Side-chain changes in a minibinder against a DUF1499 protein

The target is a DUF1499 domain-containing protein from Planctomycetota. Its site combines a loop bearing exposed phenylalanines, a neighbouring loop and helix, and a cluster of basic residues. The binder has 65 residues and meets this site with two helices. Every structure and binding outcome described here is a computational prediction, not a measurement.

Target sequence: MFLLSLSSSRPSNLGVRDGRLAACPNTPNCVSTQAEDYEHWISPLTYQSEPSMVIETLAEIVGQLRRTRVIEKSTHYLHAEFRSGFFRFVDDVEFYVEAESGRVHFRSASRVGRSDIGTNRTRMELIRKRFQAIQSTEIIPPNQPGTQCSLQPVR

Starting binder: QIFSESDIIILIAAIYYFLRSYNKFIAASSSSEGSDDEDSDDEYEELMLDLKNDLRDVRNFIRLQ

Structure prediction before any mutation:
Amino acid sequence: MFLLSLSSSRPSNLGVRDGRLAACPNTPNCVSTQAEDYEHWISPLTYQSEPSMVIETLAEIVGQLRRTRVIEKSTHYLHAEFRSGFFRFVDDVEFYVEAESGRVHFRSASRVGRSDIGTNRTRMELIRKRFQAIQSTEIIPPNQPGTQCSLQPVR
Amino acid sequence: QIFSESDIIILIAAIYYFLRSYNKFIAASSSSEGSDDEDSDDEYEELMLDLKNDLRDVRNFIRLQ
């Protein structure tokens, strides 16, 4: 009985509407690049390649993480499901490549519960780190003497 | 909040699952102690995320009761 109650259907608010992903609920289990409050807000990714290449790179990164499943992939949009190990709680991760802005908007939200113990934010920062590493390999930054690159995330 | 006998058994299983993730995390930390390999750092971060997910499983089960 308990395990059946943890099974959840896909929310109806997934996708991009008028350039926006869905708003976060009023619970600390969601992060969004388009949130207006600091509790839910997280900075977008940046990109310089073609949107479809960005989506393919993100799909590869996501597909290498444990307990993931890519649900939808298109030129500017990616949706993946992440599941917890024991009770299989689902988090929905969505990416939207905003044309001509160099920004990738994203949302990572738990379907159930009140608190994710920072899991959604931690996952998205891991994805950011891997995305940035691939971009550094594919695009060599301009060479400037004495410049140090910091790869540590800002708190 | 009254835990049934079956709820206690389920909670123990979830805690055992968390402890298995912790042992993997500790083993990976020990094997990478003398290494500068960036792949070891990526594995460490994935195991840390697994620990957070497992802790969330235990916490959510308790709060749902």

Each round alters the working design, the best binder up to that point, and is judged against it.

In round 1, the binder bearing I10L and D57G is predicted to underperform the starting design. Binder I10, in the first helix, lies against the target's F87. Binder D57, in the second, hydrogen bonds to the target's S84 and the backbone of F86 and F87, and packs against F87 and F89. Glycine gives up these side-chain interactions and tends to weaken helices, but the variant has no reliable pose and neither change can be singled out.

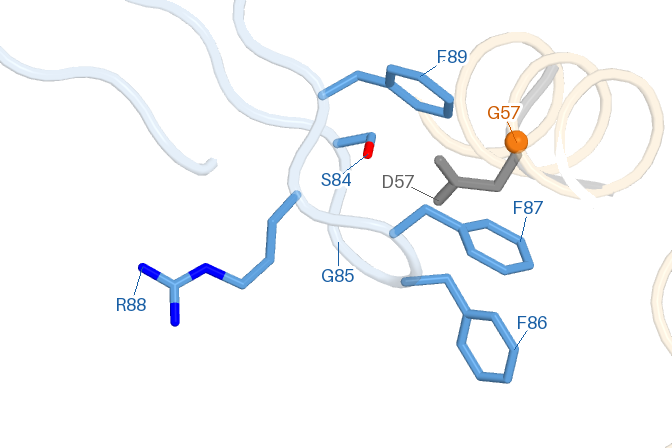
D57G near target S84, F86, F87 and F89, with the old side chain gray, the new one orange and target residues blue. The close-ups each come from a single predicted structure, whose polar contacts are dashed; the description keeps to bonds found in a majority of the models.

In round 2, with K52L and D54E, predicted recognition of the target is better. Binder K52 hydrogen bonds to the target's T122, whereas leucine rests against I117, T119 and T122, a surface whose methyl groups plausibly suit it. Binder D54 grazes the target's G85, and E54 has no lasting contact. Elsewhere, binder N53 gains a hydrogen bond to target R123, and D57 loses its bonds to the loop backbone. Both changes enter the working design.

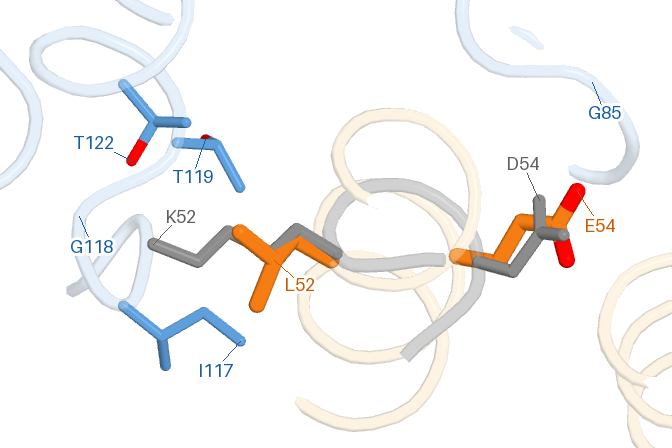
K52L and D54E near target G85, I117, T119 and T122.

In round 3, L64F has essentially no computed effect on binding. Near the binder's C-terminus, leucine only brushes the target's F89, and phenylalanine only brushes L4, F89 and G113. The ring finds no snug fit, and leucine stays.

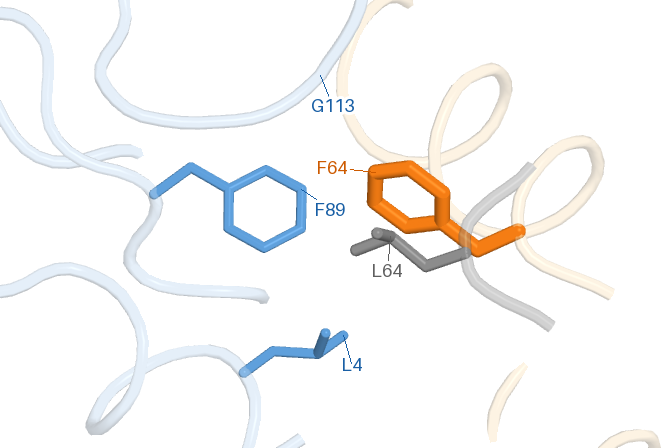
L64F near target L4, F89 and G113.

In round 4, the predicted outcome of Y17S, N53D and D57L is a large loss of binding, with no dependable pose. Serine removes the binder ring that covers target G85 and F86. Aspartate puts a charge where N53 meets target T119 and R123, and leucine cannot keep D57's hydrogen bond to target S84. Any of these could contribute.

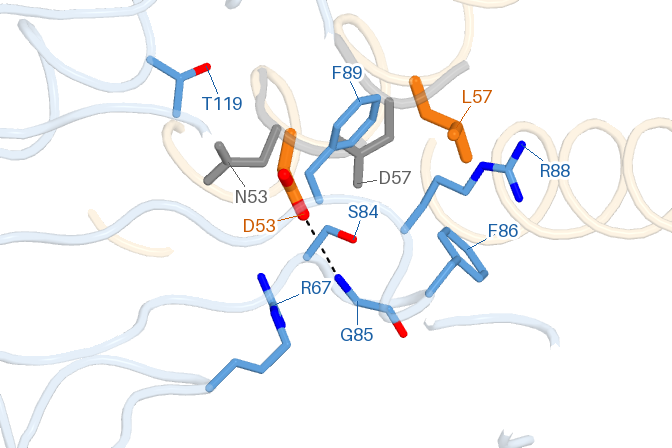
D57L and N53D near target S84, F86, F89 and T119.

In round 5, the A14Y variant is predicted to bind much worse. Binder A14 sits against the target's F86 and F87. No trustworthy pose emerges with tyrosine, suggesting that the space suits a methyl group but cannot hold a ring.

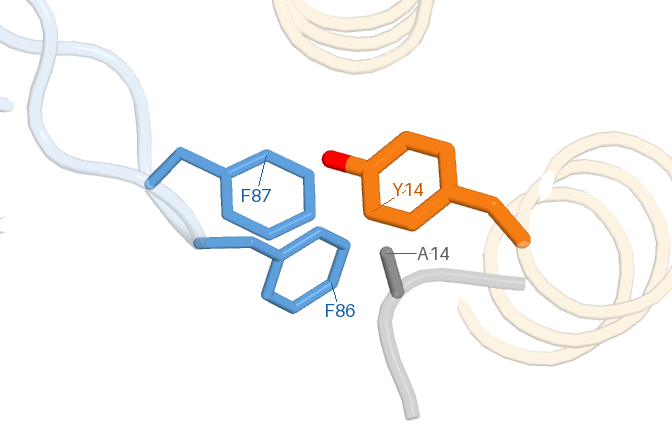
A14Y beside target F86 and F87.

In round 6, the binder bearing D42R, L52I and N60F falls far behind the working design in the prediction. Binder D42 adjoins the target's R130, which arginine might repel. Isoleucine brings a branch close to the backbone where L52 meets target I117, T119 and T122, and phenylalanine adds bulk where N60 meets F89 and G113. Without a reliable pose, these remain possible causes only.

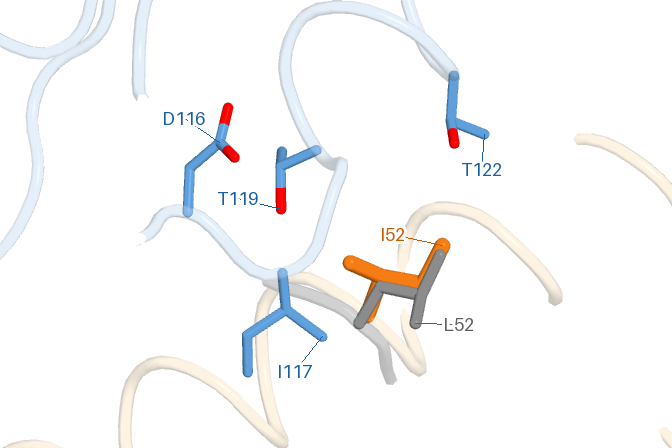
L52I near target I117, T119 and T122.

In round 7, with Y17S and E46R, modelled recognition is much poorer, and no pose is well supported. Binder E46 packs against the target's L65 and forms a salt bridge with R130, so arginine sets like charges together. The binder also loses the Y17 ring over target G85 and F86, which prevents blaming charge alone.

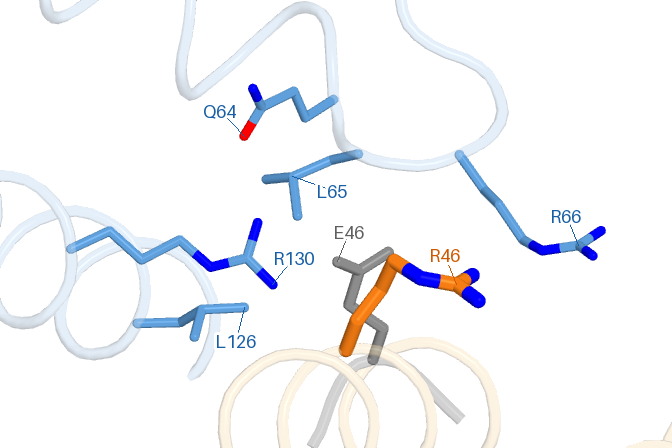
E46R near target L65, R66 and R130.

In round 8, the computed effect of D42H on binding is favorable. Like aspartate, histidine packs against the target's R130 and keeps a backbone hydrogen bond to it, while binder E45 loses contact with target L126. These contacts do not explain the gain. H42 is carried forward.

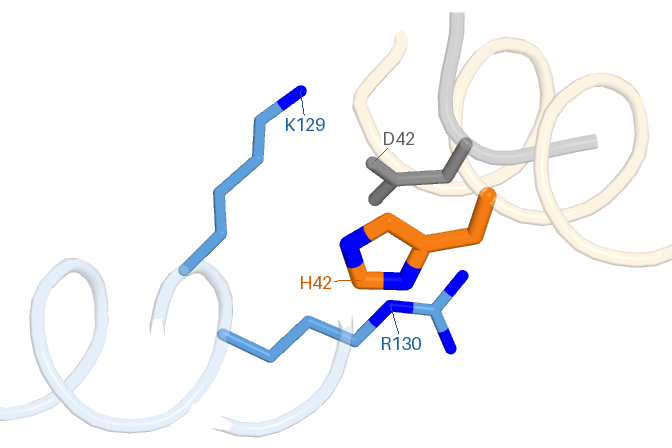
D42H beside target K129 and R130.

In round 9, the expected outcome of D57E and F61S is a large loss of binding, without a credible pose. Glutamate keeps the charge of binder D57, but its extra length may spoil the hydrogen bond to target S84. Serine removes the binder ring that meets target F87. Both changes bear on the same loop, and their effects cannot be separated.

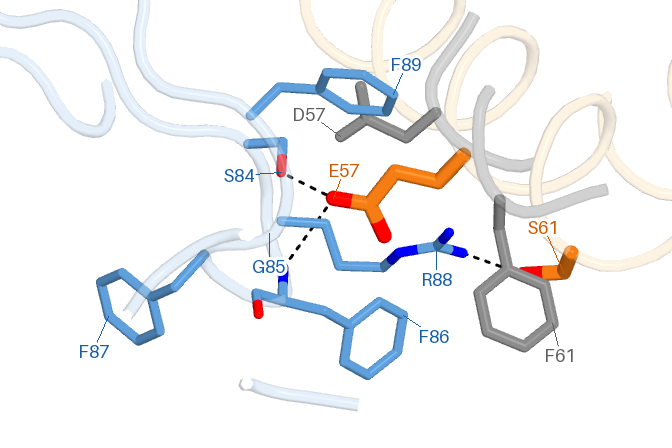
D57E and F61S near target S84, F87 and F89.

In round 10, the N53I variant is predicted to bind better. Asparagine touches the target's T119 and hydrogen bonds to R123. Isoleucine gives up that bond but packs against F82 and S84 as well as T119. Binder R59 also loses a hydrogen bond to target S115, so filling this partly nonpolar recess appears to be worth more than the lost polar contacts. I53 joins the working design.

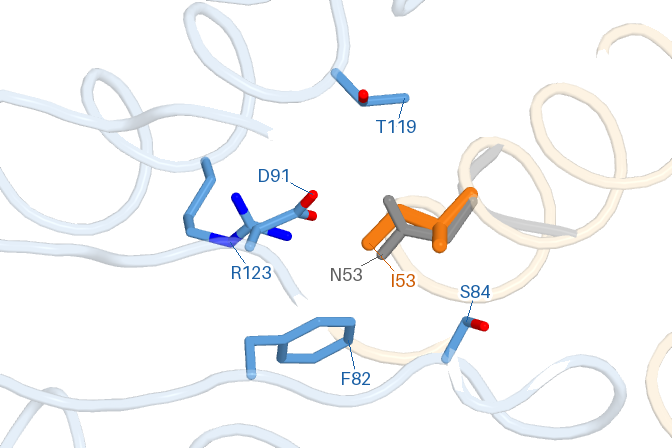
N53I among target F82, S84, T119 and R123.

In round 11, the binder bearing I10R, A14V and L52Y is computed to do far worse than the working design. Binder Y52 spreads over target I117, G118, T119 and T122 and hydrogen bonds to the I117 backbone. However, binder positions 10, 14 and 17 all lose their hold on the target's phenylalanine loop. A charge at 10 or crowding at 14 probably displaces the first helix.

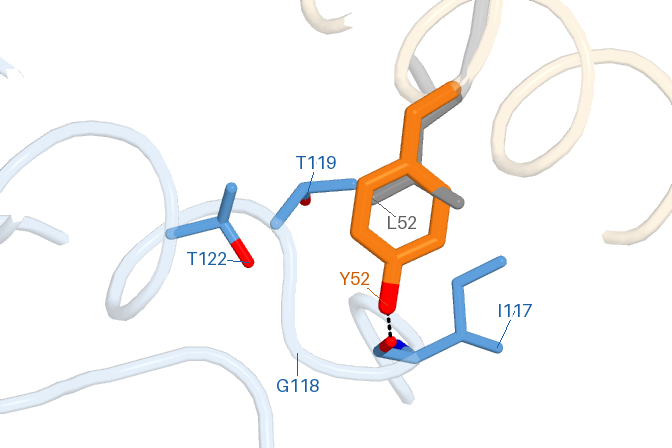
L52Y near target I117, G118, T119 and T122.

In round 12, with I10T, V58I and L64M, predicted recognition is better. Binder T10 still packs against target F87, and position 58 still only skims it. Binder L64 has no persistent contact in the working design, whereas flexible methionine reaches target F89 and V112. That nonpolar contact is a plausible source of the gain, though it is not tested alone. All three changes are kept.

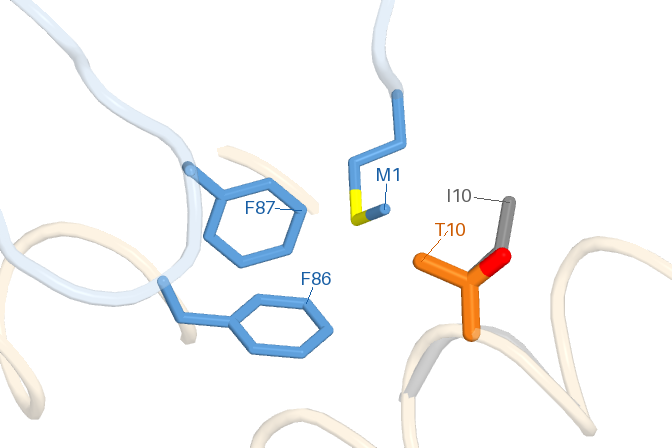
I10T near target F86 and F87.

In round 13, A13L and L52F leave modelled binding about the same. Binder L13 meets target F86 as alanine does. Binder F52 lies across target I117, G118, T119 and T122, a surface that leucine now touches only lightly. The added bulk brings no net benefit, and neither change is adopted.

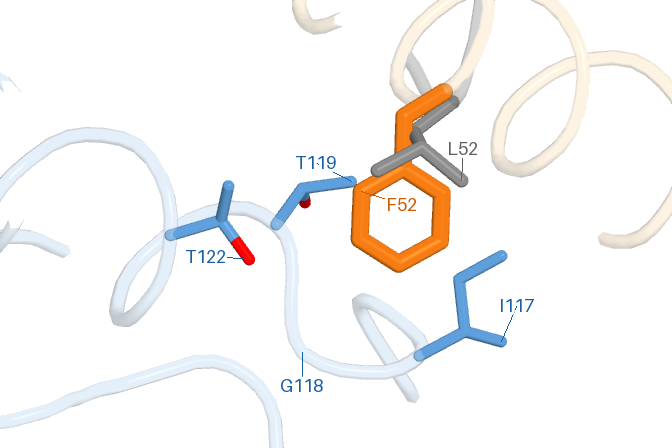
L52F near target I117, G118, T119 and T122.

In round 14, the predicted outcome of E46N is a large loss of binding. Glutamate packs against target L65 and forms salt bridges with R66 and R130. Asparagine instead hydrogen bonds to R130 and the Q64 backbone. Neutralizing a charge between arginines may be costly, even though binder E54 gains a salt bridge with target R67.

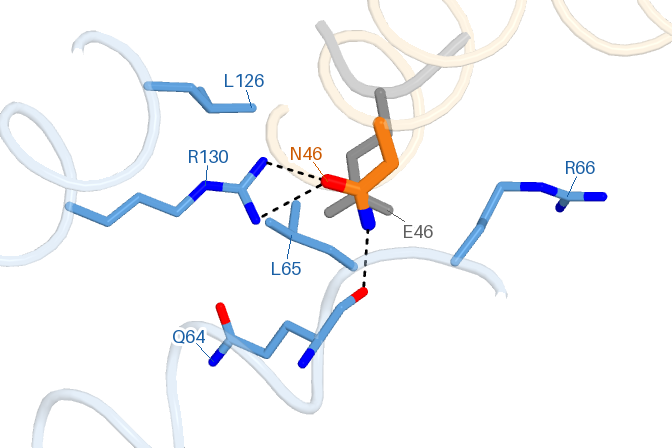
E46N near target Q64, L65, R66 and R130.

In round 15, the variant with E46N and R59I is expected to bind about as well as the working design. Binder N46 makes the same hydrogen bonds as in round 14 and retains contact with target L65, while I59 packs against target I117 as arginine does. R59I thus offsets the predicted loss, perhaps by removing positive charge near a basic surface, although the contacts give no clear reason. The working design is unchanged.

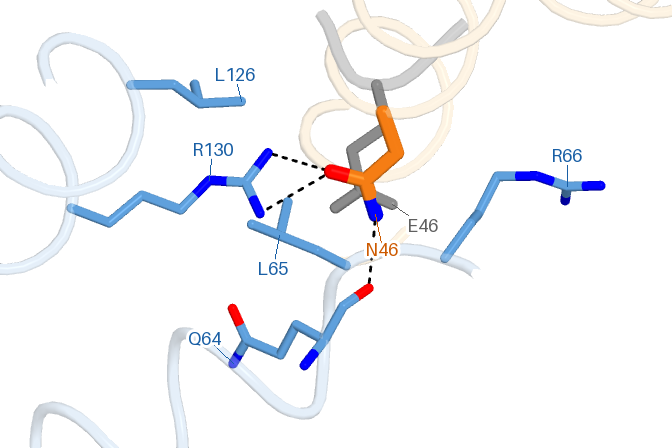
E46N near target Q64, R66 and R130.

In round 16, the binder bearing A14Y, now on the updated background, is predicted to lag far behind the working design. Tyrosine loses alanine's contacts with target F86 and F87, and binder T10, A13 and Y17 lose contacts with the same loop. Although binder L52 packs more closely, the ring seems to push the first helix away, consistent with round 5.

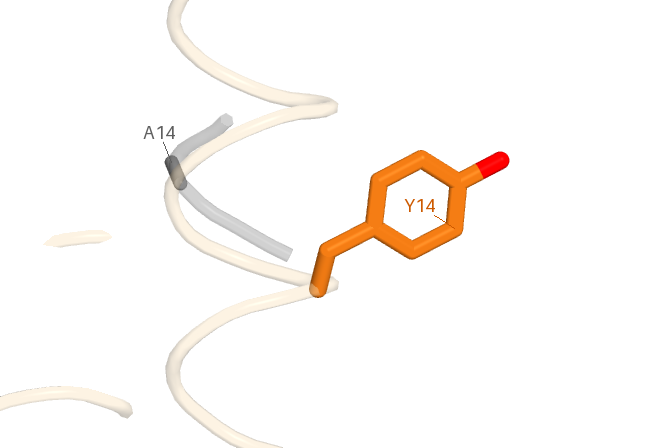
A14Y, with the old binder laid onto the new pose and no target residue close enough to be drawn.

In round 17, with T10I, D50Y and I58F, computed recognition is much poorer. Binder D50 forms salt bridges with target R66 and R67, while tyrosine only packs against R66 and hydrogen bonds to its backbone. Binder F58 settles on target F87, but positions 10, 13 and 14 lose their contacts with that loop. Lost charge pairing and displacement of the first helix are both plausible causes.

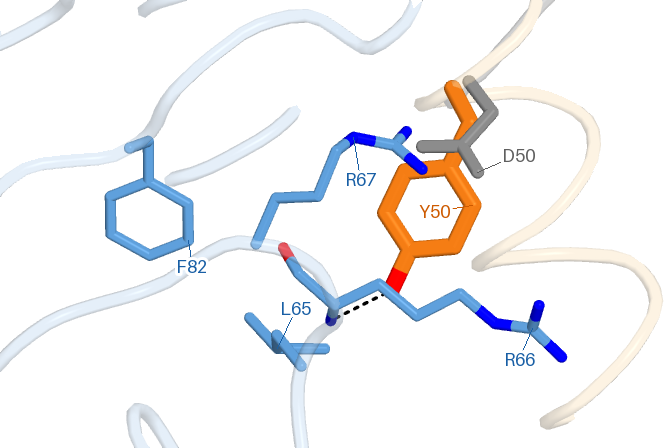
D50Y near target L65, R66 and R67.

In round 18, E46N, D50E and R63E together have no real effect on predicted binding. Binder N46 again trades salt bridges for hydrogen bonds, E50 pairs with target R67 but not R66, and position 63 makes no stable contact either way. As in round 15, E46N is tolerated when a binder arginine is also removed, which hints that overall charge matters. The changes are not kept.

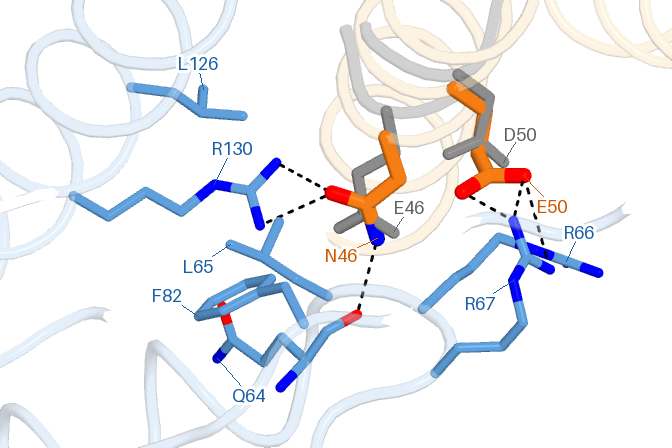
E46N and D50E near target Q64, R66, R67 and R130.

The best design is the one from round 12. It carries I10T, D42H, K52L, N53I, D54E, V58I and L64M, is predicted to bind far better than the start, and has a confidently modelled interface.

Final binder: QIFSESDIITLIAAIYYFLRSYNKFIAASSSSEGSDDEDSDHEYEELMLDLLIELRDIRNFIRMQ

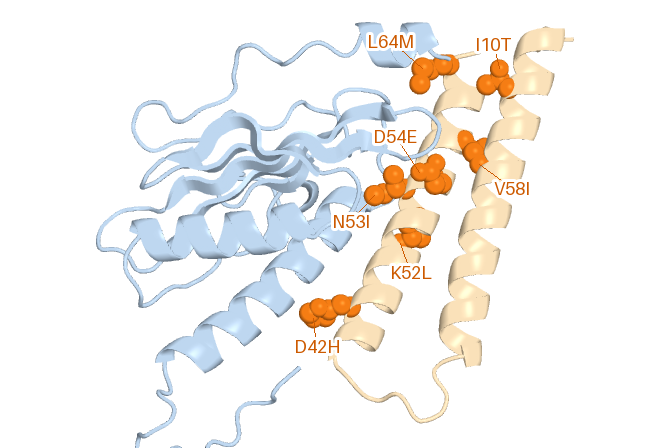
The final complex, with the target pale blue, the binder pale orange and side chains that differ from the start as orange spheres.

The predictions favor a binder that closely surrounds the target's F86 and F87, with alanine at 14, threonine or isoleucine at 10, and aromatic rings at 17 and 61. Binder D57 hydrogen bonds to target S84, and in the final model E54 bonds to the backbone of target G85 and F86. Every variant replacing Y17, D57 or F61 fares worse, though always alongside other changes.

Along the second helix, the models favor isoleucine at 53 against target F82 and histidine at 42 beside target R130, each supported by a single change. Leucine at 52 and methionine at 64 have support only in combination. Acidic residues at binder 45, 46 and 50 complement target R66, R67, K129 and R130, while binder R56, never varied, pairs with target D91. The predictions argue against bulk at 14, and against losing acidic residues opposite the target's arginines without a compensating change. Larger rings at 52 or 64 bring no predicted advantage.